# Antibody substitutions against a helix-turn-helix DNA binding domain protein

The antibody Fv covers a mostly helical surface of its target, a helix-turn-helix DNA binding domain protein, along with adjoining loops. The patch mixes arginines with polar and hydrophobic side chains. All structures here are computer models, and every outcome is a prediction drawn from them, not a measurement.

Target sequence: MNDQDKQILALAGEQFKYSAAREAKARELFGLSGVRFWQEVNRILDTPAAHAHDPHTVTRLKRQRVQRHRPRVTSRML

Starting Fv: VH: EVQLVESGAEVKKPGSSVKVSCKASGDSFSDTVYSWVRQAPGQGLEWMGGIIPVDDDANYAQKFQGRVTITADESTSTAYMELSSLRSEDTAVYYCARPDIGDGDGLYYGHELEVWGQGTTVTVSS VL: QSALTQPASVSGSLGQSVTISCTGSSSLNIDYKPVSWYQQHPGKAPNLMIYDDARLSGVSNRFSGSKSGNTASLTISGLQAEDEADYYCSSSKTTDIMVFGGGTKLTVL

The predicted pose of the binder on its target:
């Protein structure tokens, strides 16, 4: 992993209230569109080096990625 | 719901070009990836290339490099694929496809093709 | 000559299980990459079923994806007549480049 890859992974792992804010910061820091930013995150997540660098962030993001594709539970009132 | 509607069937002569359109509705057009996939009769799926409209960033499979051009028009929410120097082996159904962007982060901006057009039959015959 | 190799055909009897393999080549190692599975019935567009080991919404739990080393597997249990279709695996060769396997025709006996 190069230093930019580490910074991309760190930004993906930060908590943001709105996804647009993270994507705007990715554009500012890396010159990446939202689509390209998340494609780079996916590439990084699928490497052993990323897990070795930040196992907690990688594990959480991979779980979120899998959960996006799973059927939703019907109860969601708030 | 996202829907993709492709242009109608085409009959072409060898050596000519074809341009297939793919009109998107029901979601933001520019903030995703549009792929073009073809399937010759009785054959498998073949990824040709794709575009990220917001970046005007097109990429192509090596097999089609130099013959295919993929473009997008944000004002009409339409992606295009143009294949030049047509041969009889280019006879196929041409699909456009894209991810389905839901709520949340864009971890699904890979190449998962969740939404497909109906397909455009292109026949190349002399 | 796809970078992902699938058997051309597999068959299974109603109610049994079948497994479809998808193996990467020297130019595409899928061990650490997600592999997707598509189902295609005759005359219809492909339909994404599985992302890595996750089923998409509406996909029966009879379908499961797994991976061991450079080989991904789609297992269909409790075979039903409507499972007769063509099945394709896919993965990313690079960030920009997608690849499909050659496809597998499933026949339900």
């Amino acid at each position: 992993m190069n230093d930019q890859d580490k910074q991309i992974l760190a930004l993906a792992g930060e908590q943001f209230k709105y996804s647009a804010a993270r994507e705007a910061k990715a554009r500012e820091l890396f010159g990446l569109s939202g689509v390209r930013f998340w494609q780079e995150v996916n590439r990084i997540l699928d490497t052993p080096a990323a897990h070795a660098h930040d196992p907690h962030t990688v594990t959480r993001l991979k779980r979120q990625r899998v959960q996006r594709h799973r059927p939703r539970v019907t109860s969601r009132m708030l | 719901e996202v829907q993709l509607v492709e242009s109608g069937a085409e009959v072409k002569k060898p050596g000519s070009s074809v341009k297939v359109s793919c009109k998107a509705s029901g979601d933001s057009f520019s903030d995703t990836v549009y792929s073009w996939v073809r399937q010759a009769p009785g054959q498998g799926l073949e990824w040709m290339g794709g575009i990220i409209p917001v970046d005007d960033d097109a990429n192509y499979a090596q097999k089609f490099q130099g013959r295919v051009t993929i473009t997008a028009d944000e004002s009409t929410s339409t992606a295009y694929m143009e294949l030049s120097s047509l041969r009889s082996e280019d006879t196929a159904v041409y699909y456009c496809a894209r991810p389905d962007i839901g709520d949340g982060d864009g971890l699904y901006y890979g190449h998962e093709l969740e939404v497909w057009g109906q397909g455009t039959t292109v026949t190349v015959s002399s | 000559q796809s970078a992902l190799t699938q058997p051309a055909s597999v068959s299974g009897s109603l109610g049994q299980s079948v497994t479809i393999s998808c193996t990467g080549s020297s130019s595409l190692n899928i061990d650490y990459k997600p592999v997707s599975w598509y189902q295609q019935h005759p005359g219809k567009a492909p339909n994404l079923m599985i992302y890595d080991d996750a089923r998409l919404s509406g996909v029966s739990n009879r379908f499961s994806g797994s991976k061991s080393g450079n080989t991904a597997s789609l297992t269909i249990s409790g075979l039903q007549a409507e499972d007769e279709a063509d099945y394709y695996c896919s993965s990313s060769k690079t960030t920009d480049i997608m690849v499909f396997g050659g496809g597998t025709k499933l026949t339900v006996l």

Binder residues are marked HC (heavy chain) or LC (light chain), and unmarked residues belong to the target. Numbering is sequential along each chain. Each trial modifies the incumbent, the best design so far, and substitutions are kept only where stated.

## Trial 1

HC I52D with LC T95N scores far below the starting design. Originally, HC I52 in CDR-H2 rests against V35 and R36, and LC T95 in CDR-L3 against Q39. The variant cannot be placed reliably. Burying a carboxylate beside V35 is plausibly costly, although either substitution could be responsible.

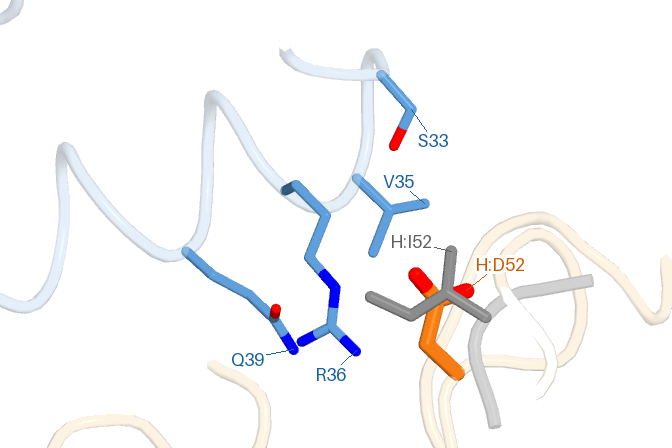
HC I52D near V35 and R36, with the old side chain gray, the new one orange and target residues blue. These views use one predicted model apiece and draw its polar contacts as dashes; the text counts only contacts that most of the models share.

## Trial 2

HC N59D with HC L107H underperforms in silico. HC D59 turns a glancing contact with R36 into a salt bridge. In CDR-H3, however, leucine packs against W38, Q64 and R65, whereas the more polar histidine keeps only W38. That loss may outweigh the new charge pair.

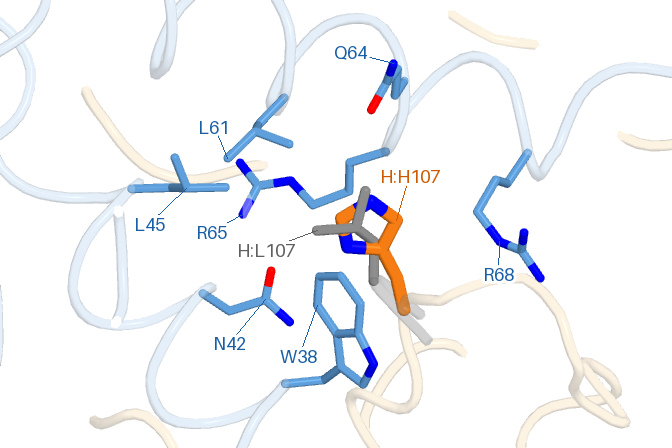
HC L107H beside W38, Q64 and R65.

## Trial 3

HC T32N with HC L107F scores about level with the incumbent. HC position 32, in CDR-H1, only grazes V35 with either side chain. The phenylalanine retains W38 but gives up Q64 and R65, at no evident net cost.

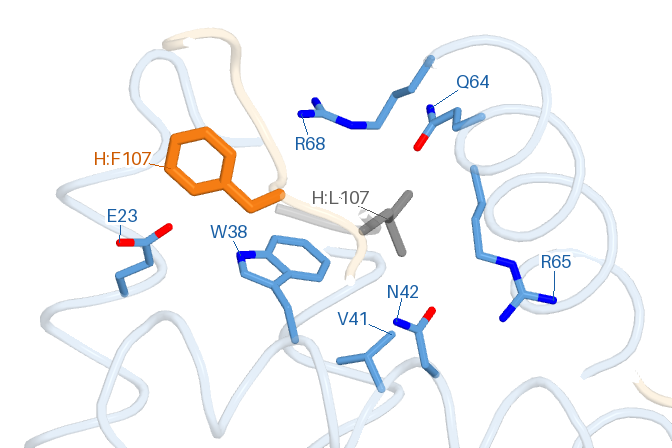
HC L107F near W38, Q64 and R65.

## Trial 4

Combining HC D55N and LC K33D is predicted to diminish binding sharply. In the incumbent, HC D55 hydrogen-bonds to S33 and LC K33 brushes D46. The variant has no dependable pose; a weaker hydrogen bond or repulsion from D46 could contribute.

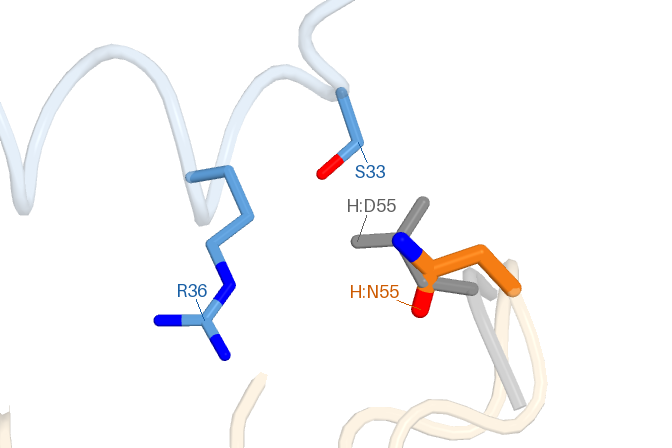
HC D55N near S33 and R36, with the variant superimposed on the earlier pose.

## Trial 5

HC Y109L with LC S57F outperforms the starting design in silico and becomes the incumbent. HC position 109 trades a backbone hydrogen bond to Q39 for packing against V35. In CDR-L2, LC F57 lies against P71, which serine hardly reaches. These nonpolar contacts appear to outweigh the loss of a salt bridge between HC D105 and R22.

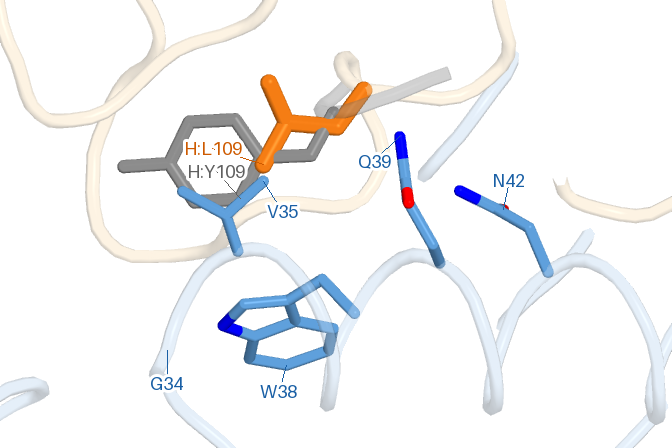
HC Y109L beside V35, W38 and Q39.

## Trial 6

LC L56A with LC F57S is expected to reduce affinity. The smaller side chains surrender packing against H69 and P71, respectively, while R68 switches its salt bridge from HC E114 to HC D105. This target loop seems to favor some bulk in CDR-L2.

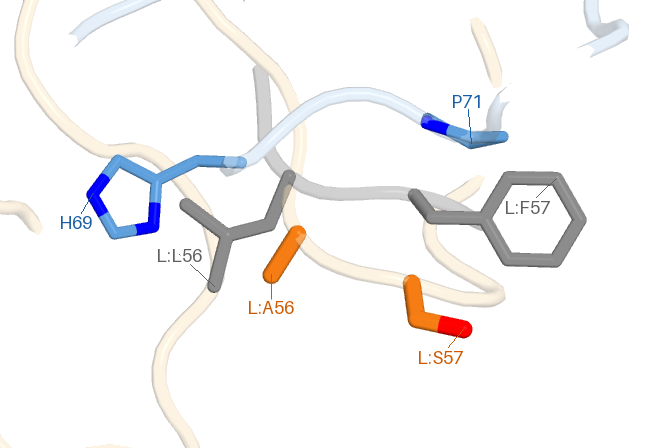
LC L56A and LC F57S opposite H69 and P71.

## Trial 7

With HC L107F and LC F57S, the Fv is less likely to bind, by the model. HC F107 adds L61 to the leucine's contacts, and LC D53 pairs with R70, but the packing against P71 disappears. The serine reversion, shared with trial 6, is the likelier liability.

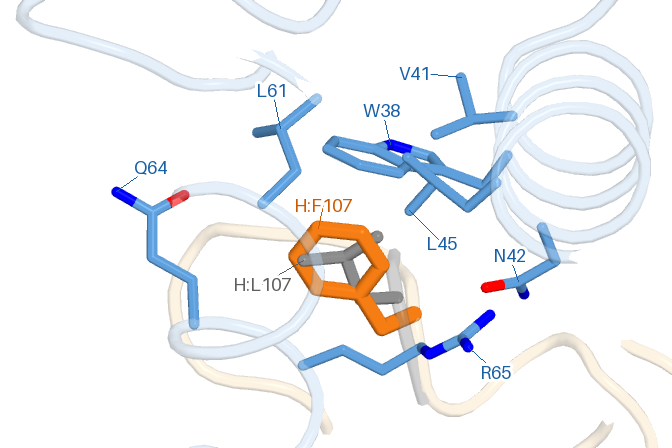
HC L107F among W38, L61, Q64 and R65.

## Trial 8

HC L107Y with LC K33H scores far below the incumbent. Tyrosine keeps W38 but loses Q64, R65 and a backbone hydrogen bond to N42. HC D105 also leaves W38, and LC H33 makes no lasting contact. The tyrosine hydroxyl may be poorly accommodated in this largely nonpolar site.

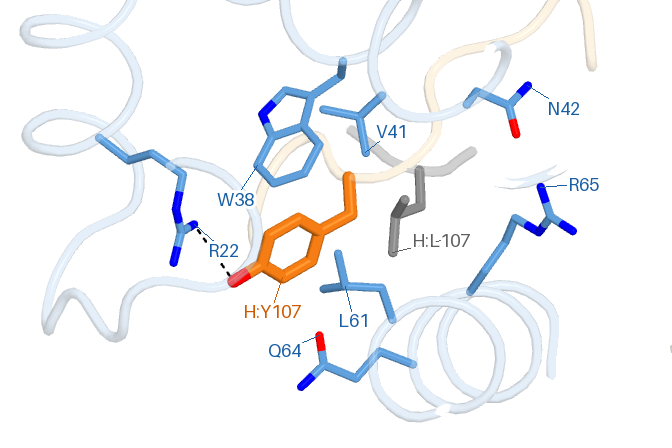
HC L107Y near W38, N42, Q64 and R65.

## Trial 9

LC S92R with LC T95A is predicted to boost binding, and both CDR-L3 substitutions are carried forward. LC A95 packs against R43, whereas threonine contacts Q39. LC R92 just reaches Q39 from a previously unengaged position, and HC I52 loses R36. These modest shifts do not clearly explain the gain.

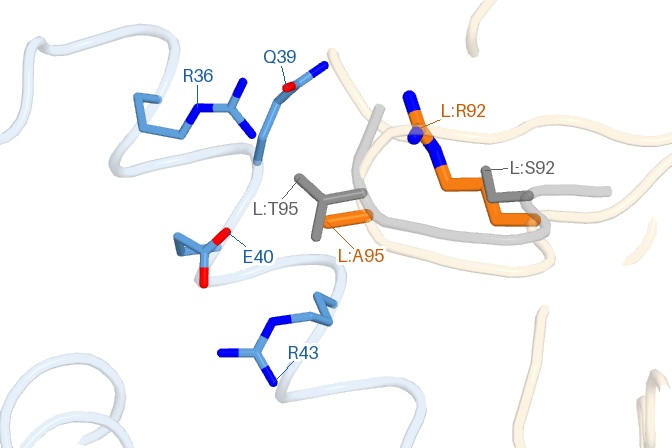
LC S92R and LC T95A near Q39 and R43.

## Trial 10

LC F57S with LC A95P underperforms by a wide margin in silico. Packing against both P71 and R43 is lost, leaving only faint contacts with R70 and R36. LC D52 also comes close to D46, a potentially repulsive pairing.

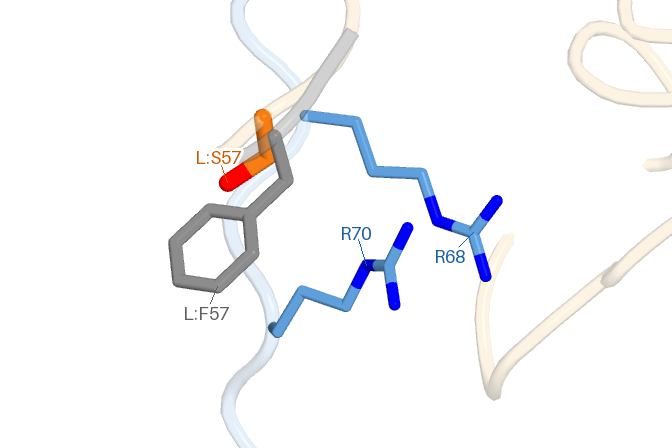
LC F57S near R68 and R70, with the earlier binder superimposed on the new pose.

## Trial 11

Pairing HC L107F with LC A95P is expected to reduce affinity. The phenylalanine adds L45, L61 and a backbone hydrogen bond to N42, and the proline preserves packing against R43, so the contacts do not account for the decline. Proline may constrain CDR-L3 unfavorably.

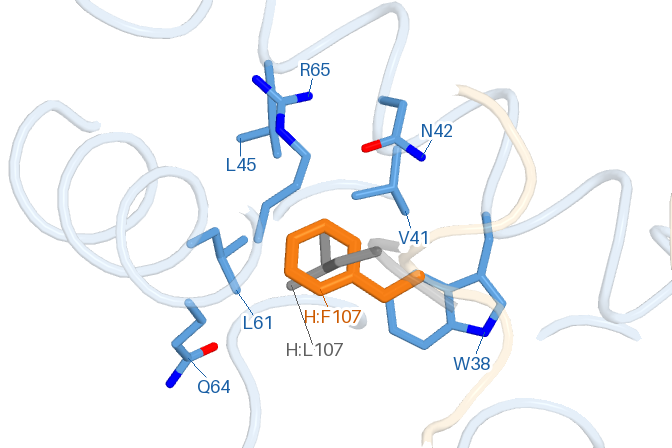
HC L107F among W38, N42, L45 and L61.

## Trial 12

HC D103W with HC G110H makes the Fv much less likely to bind, by the model. Both original residues only skim the target, at R68 and N42 respectively. Tryptophan engages H69 while histidine stays peripheral, but the binder shifts, pulling HC L107 off W38 and R65 and HC L109 off V35. The added bulk probably displaces CDR-H3.

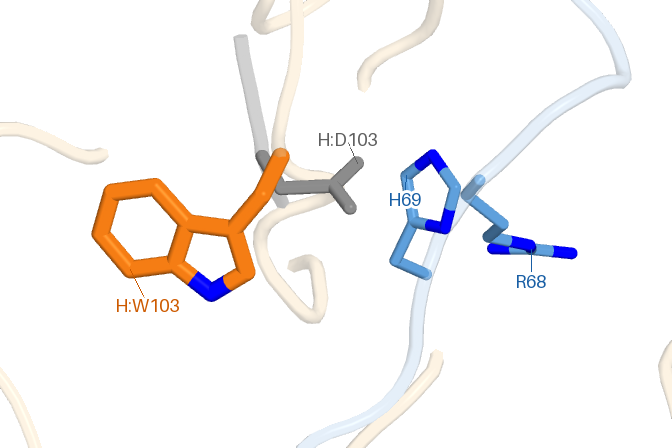
HC D103W beside R68 and H69.

## Trial 13

HC L107F with HC E112R scores above the incumbent and replaces it. The ring keeps W38, Q64 and R65 and extends to V41, L45 and L61, with a backbone hydrogen bond to N42. Where glutamate has no stable contact, HC R112 hydrogen-bonds to the R65 backbone and lies along R68 despite their like charges, although LC Y51 loses its hydrogen bond to R65. Because HC L107F brings no gain in earlier pairings, the benefit may depend on the arginine.

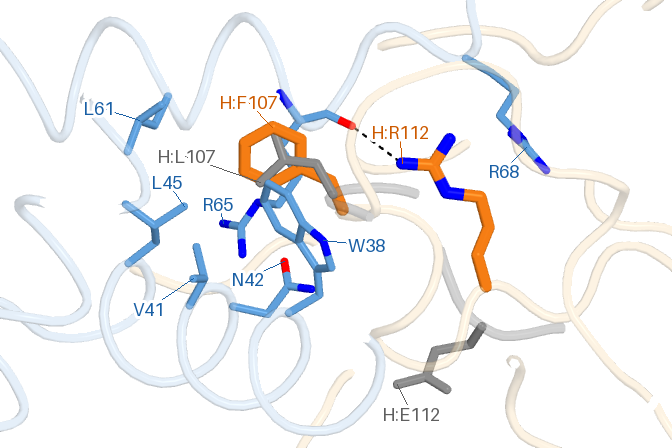
HC L107F and HC E112R with W38, V41, L45, L61, R65 and R68.

## Trial 14

HC I52K with HC P99Y is predicted to diminish binding greatly. In the incumbent, HC I52 covers V35 and HC P99 grazes R68; the variant yields no trustworthy placement. As in trial 1, a charge replaces a hydrophobic partner of V35, though removing the proline could also reshape CDR-H3.

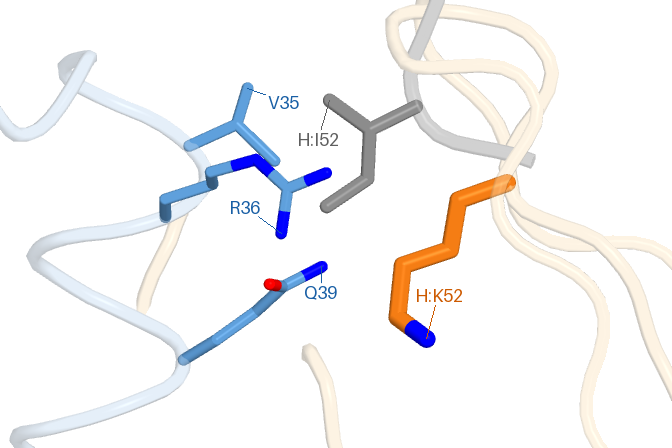
HC I52K near V35, R36 and Q39.

## Trial 15

HC D31K with HC T32A underperforms in silico. Both CDR-H1 positions remain at the fringe of V35. The effect looks indirect: HC D105 loses R22 and W38, and HC F107 its hydrogen bond to N42, although HC D100 gains a salt bridge with R68.

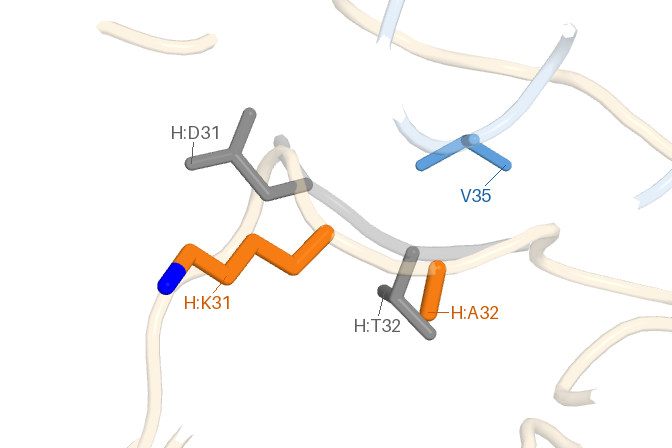
HC D31K and HC T32A beside V35.

## Final design and target preferences

The best design comes from trial 13 and scores far above the start, with a confidently modelled interface. It carries HC L107F, HC Y109L, HC E112R, LC S57F, LC S92R and LC T95A.

Final Fv: VH: EVQLVESGAEVKKPGSSVKVSCKASGDSFSDTVYSWVRQAPGQGLEWMGGIIPVDDDANYAQKFQGRVTITADESTSTAYMELSSLRSEDTAVYYCARPDIGDGDGFYLGHRLEVWGQGTTVTVSS VL: QSALTQPASVSGSLGQSVTISCTGSSSLNIDYKPVSWYQQHPGKAPNLMIYDDARLFGVSNRFSGSKSGNTASLTISGLQAEDEADYYCSSRKTADIMVFGGGTKLTVL

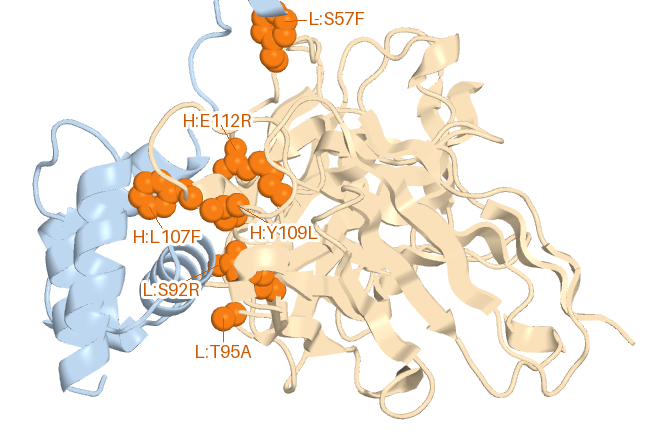
The final complex, with the target pale blue, the binder pale orange and substituted side chains as orange spheres.

The predictions favor a hydrophobic center: phenylalanine at HC 107 against W38, V41, L45 and L61, leucine at HC 109 against V35 and W38, and isoleucine at HC 52 against V35. Around it, acidic residues meet target arginines, with HC D57 and LC D96 at R36, HC D105 at R22 and HC E114 at R68, while HC D55 hydrogen-bonds to S33.

Binder arginines fit where they find specific partners: HC R112 at the R65 backbone and, in the final model, LC R92 at N42 and D46. The favored designs also have a small LC A95 against R43 and a bulky LC F57, although the latter's P71 contact is absent from the final model.

The predictions disfavor charge at HC 52, polar rings at HC 107, added bulk at HC 103 and HC 110 together, proline at LC 95 and serine at LC 57. Because every trial pairs two substitutions, these individual preferences remain inferences.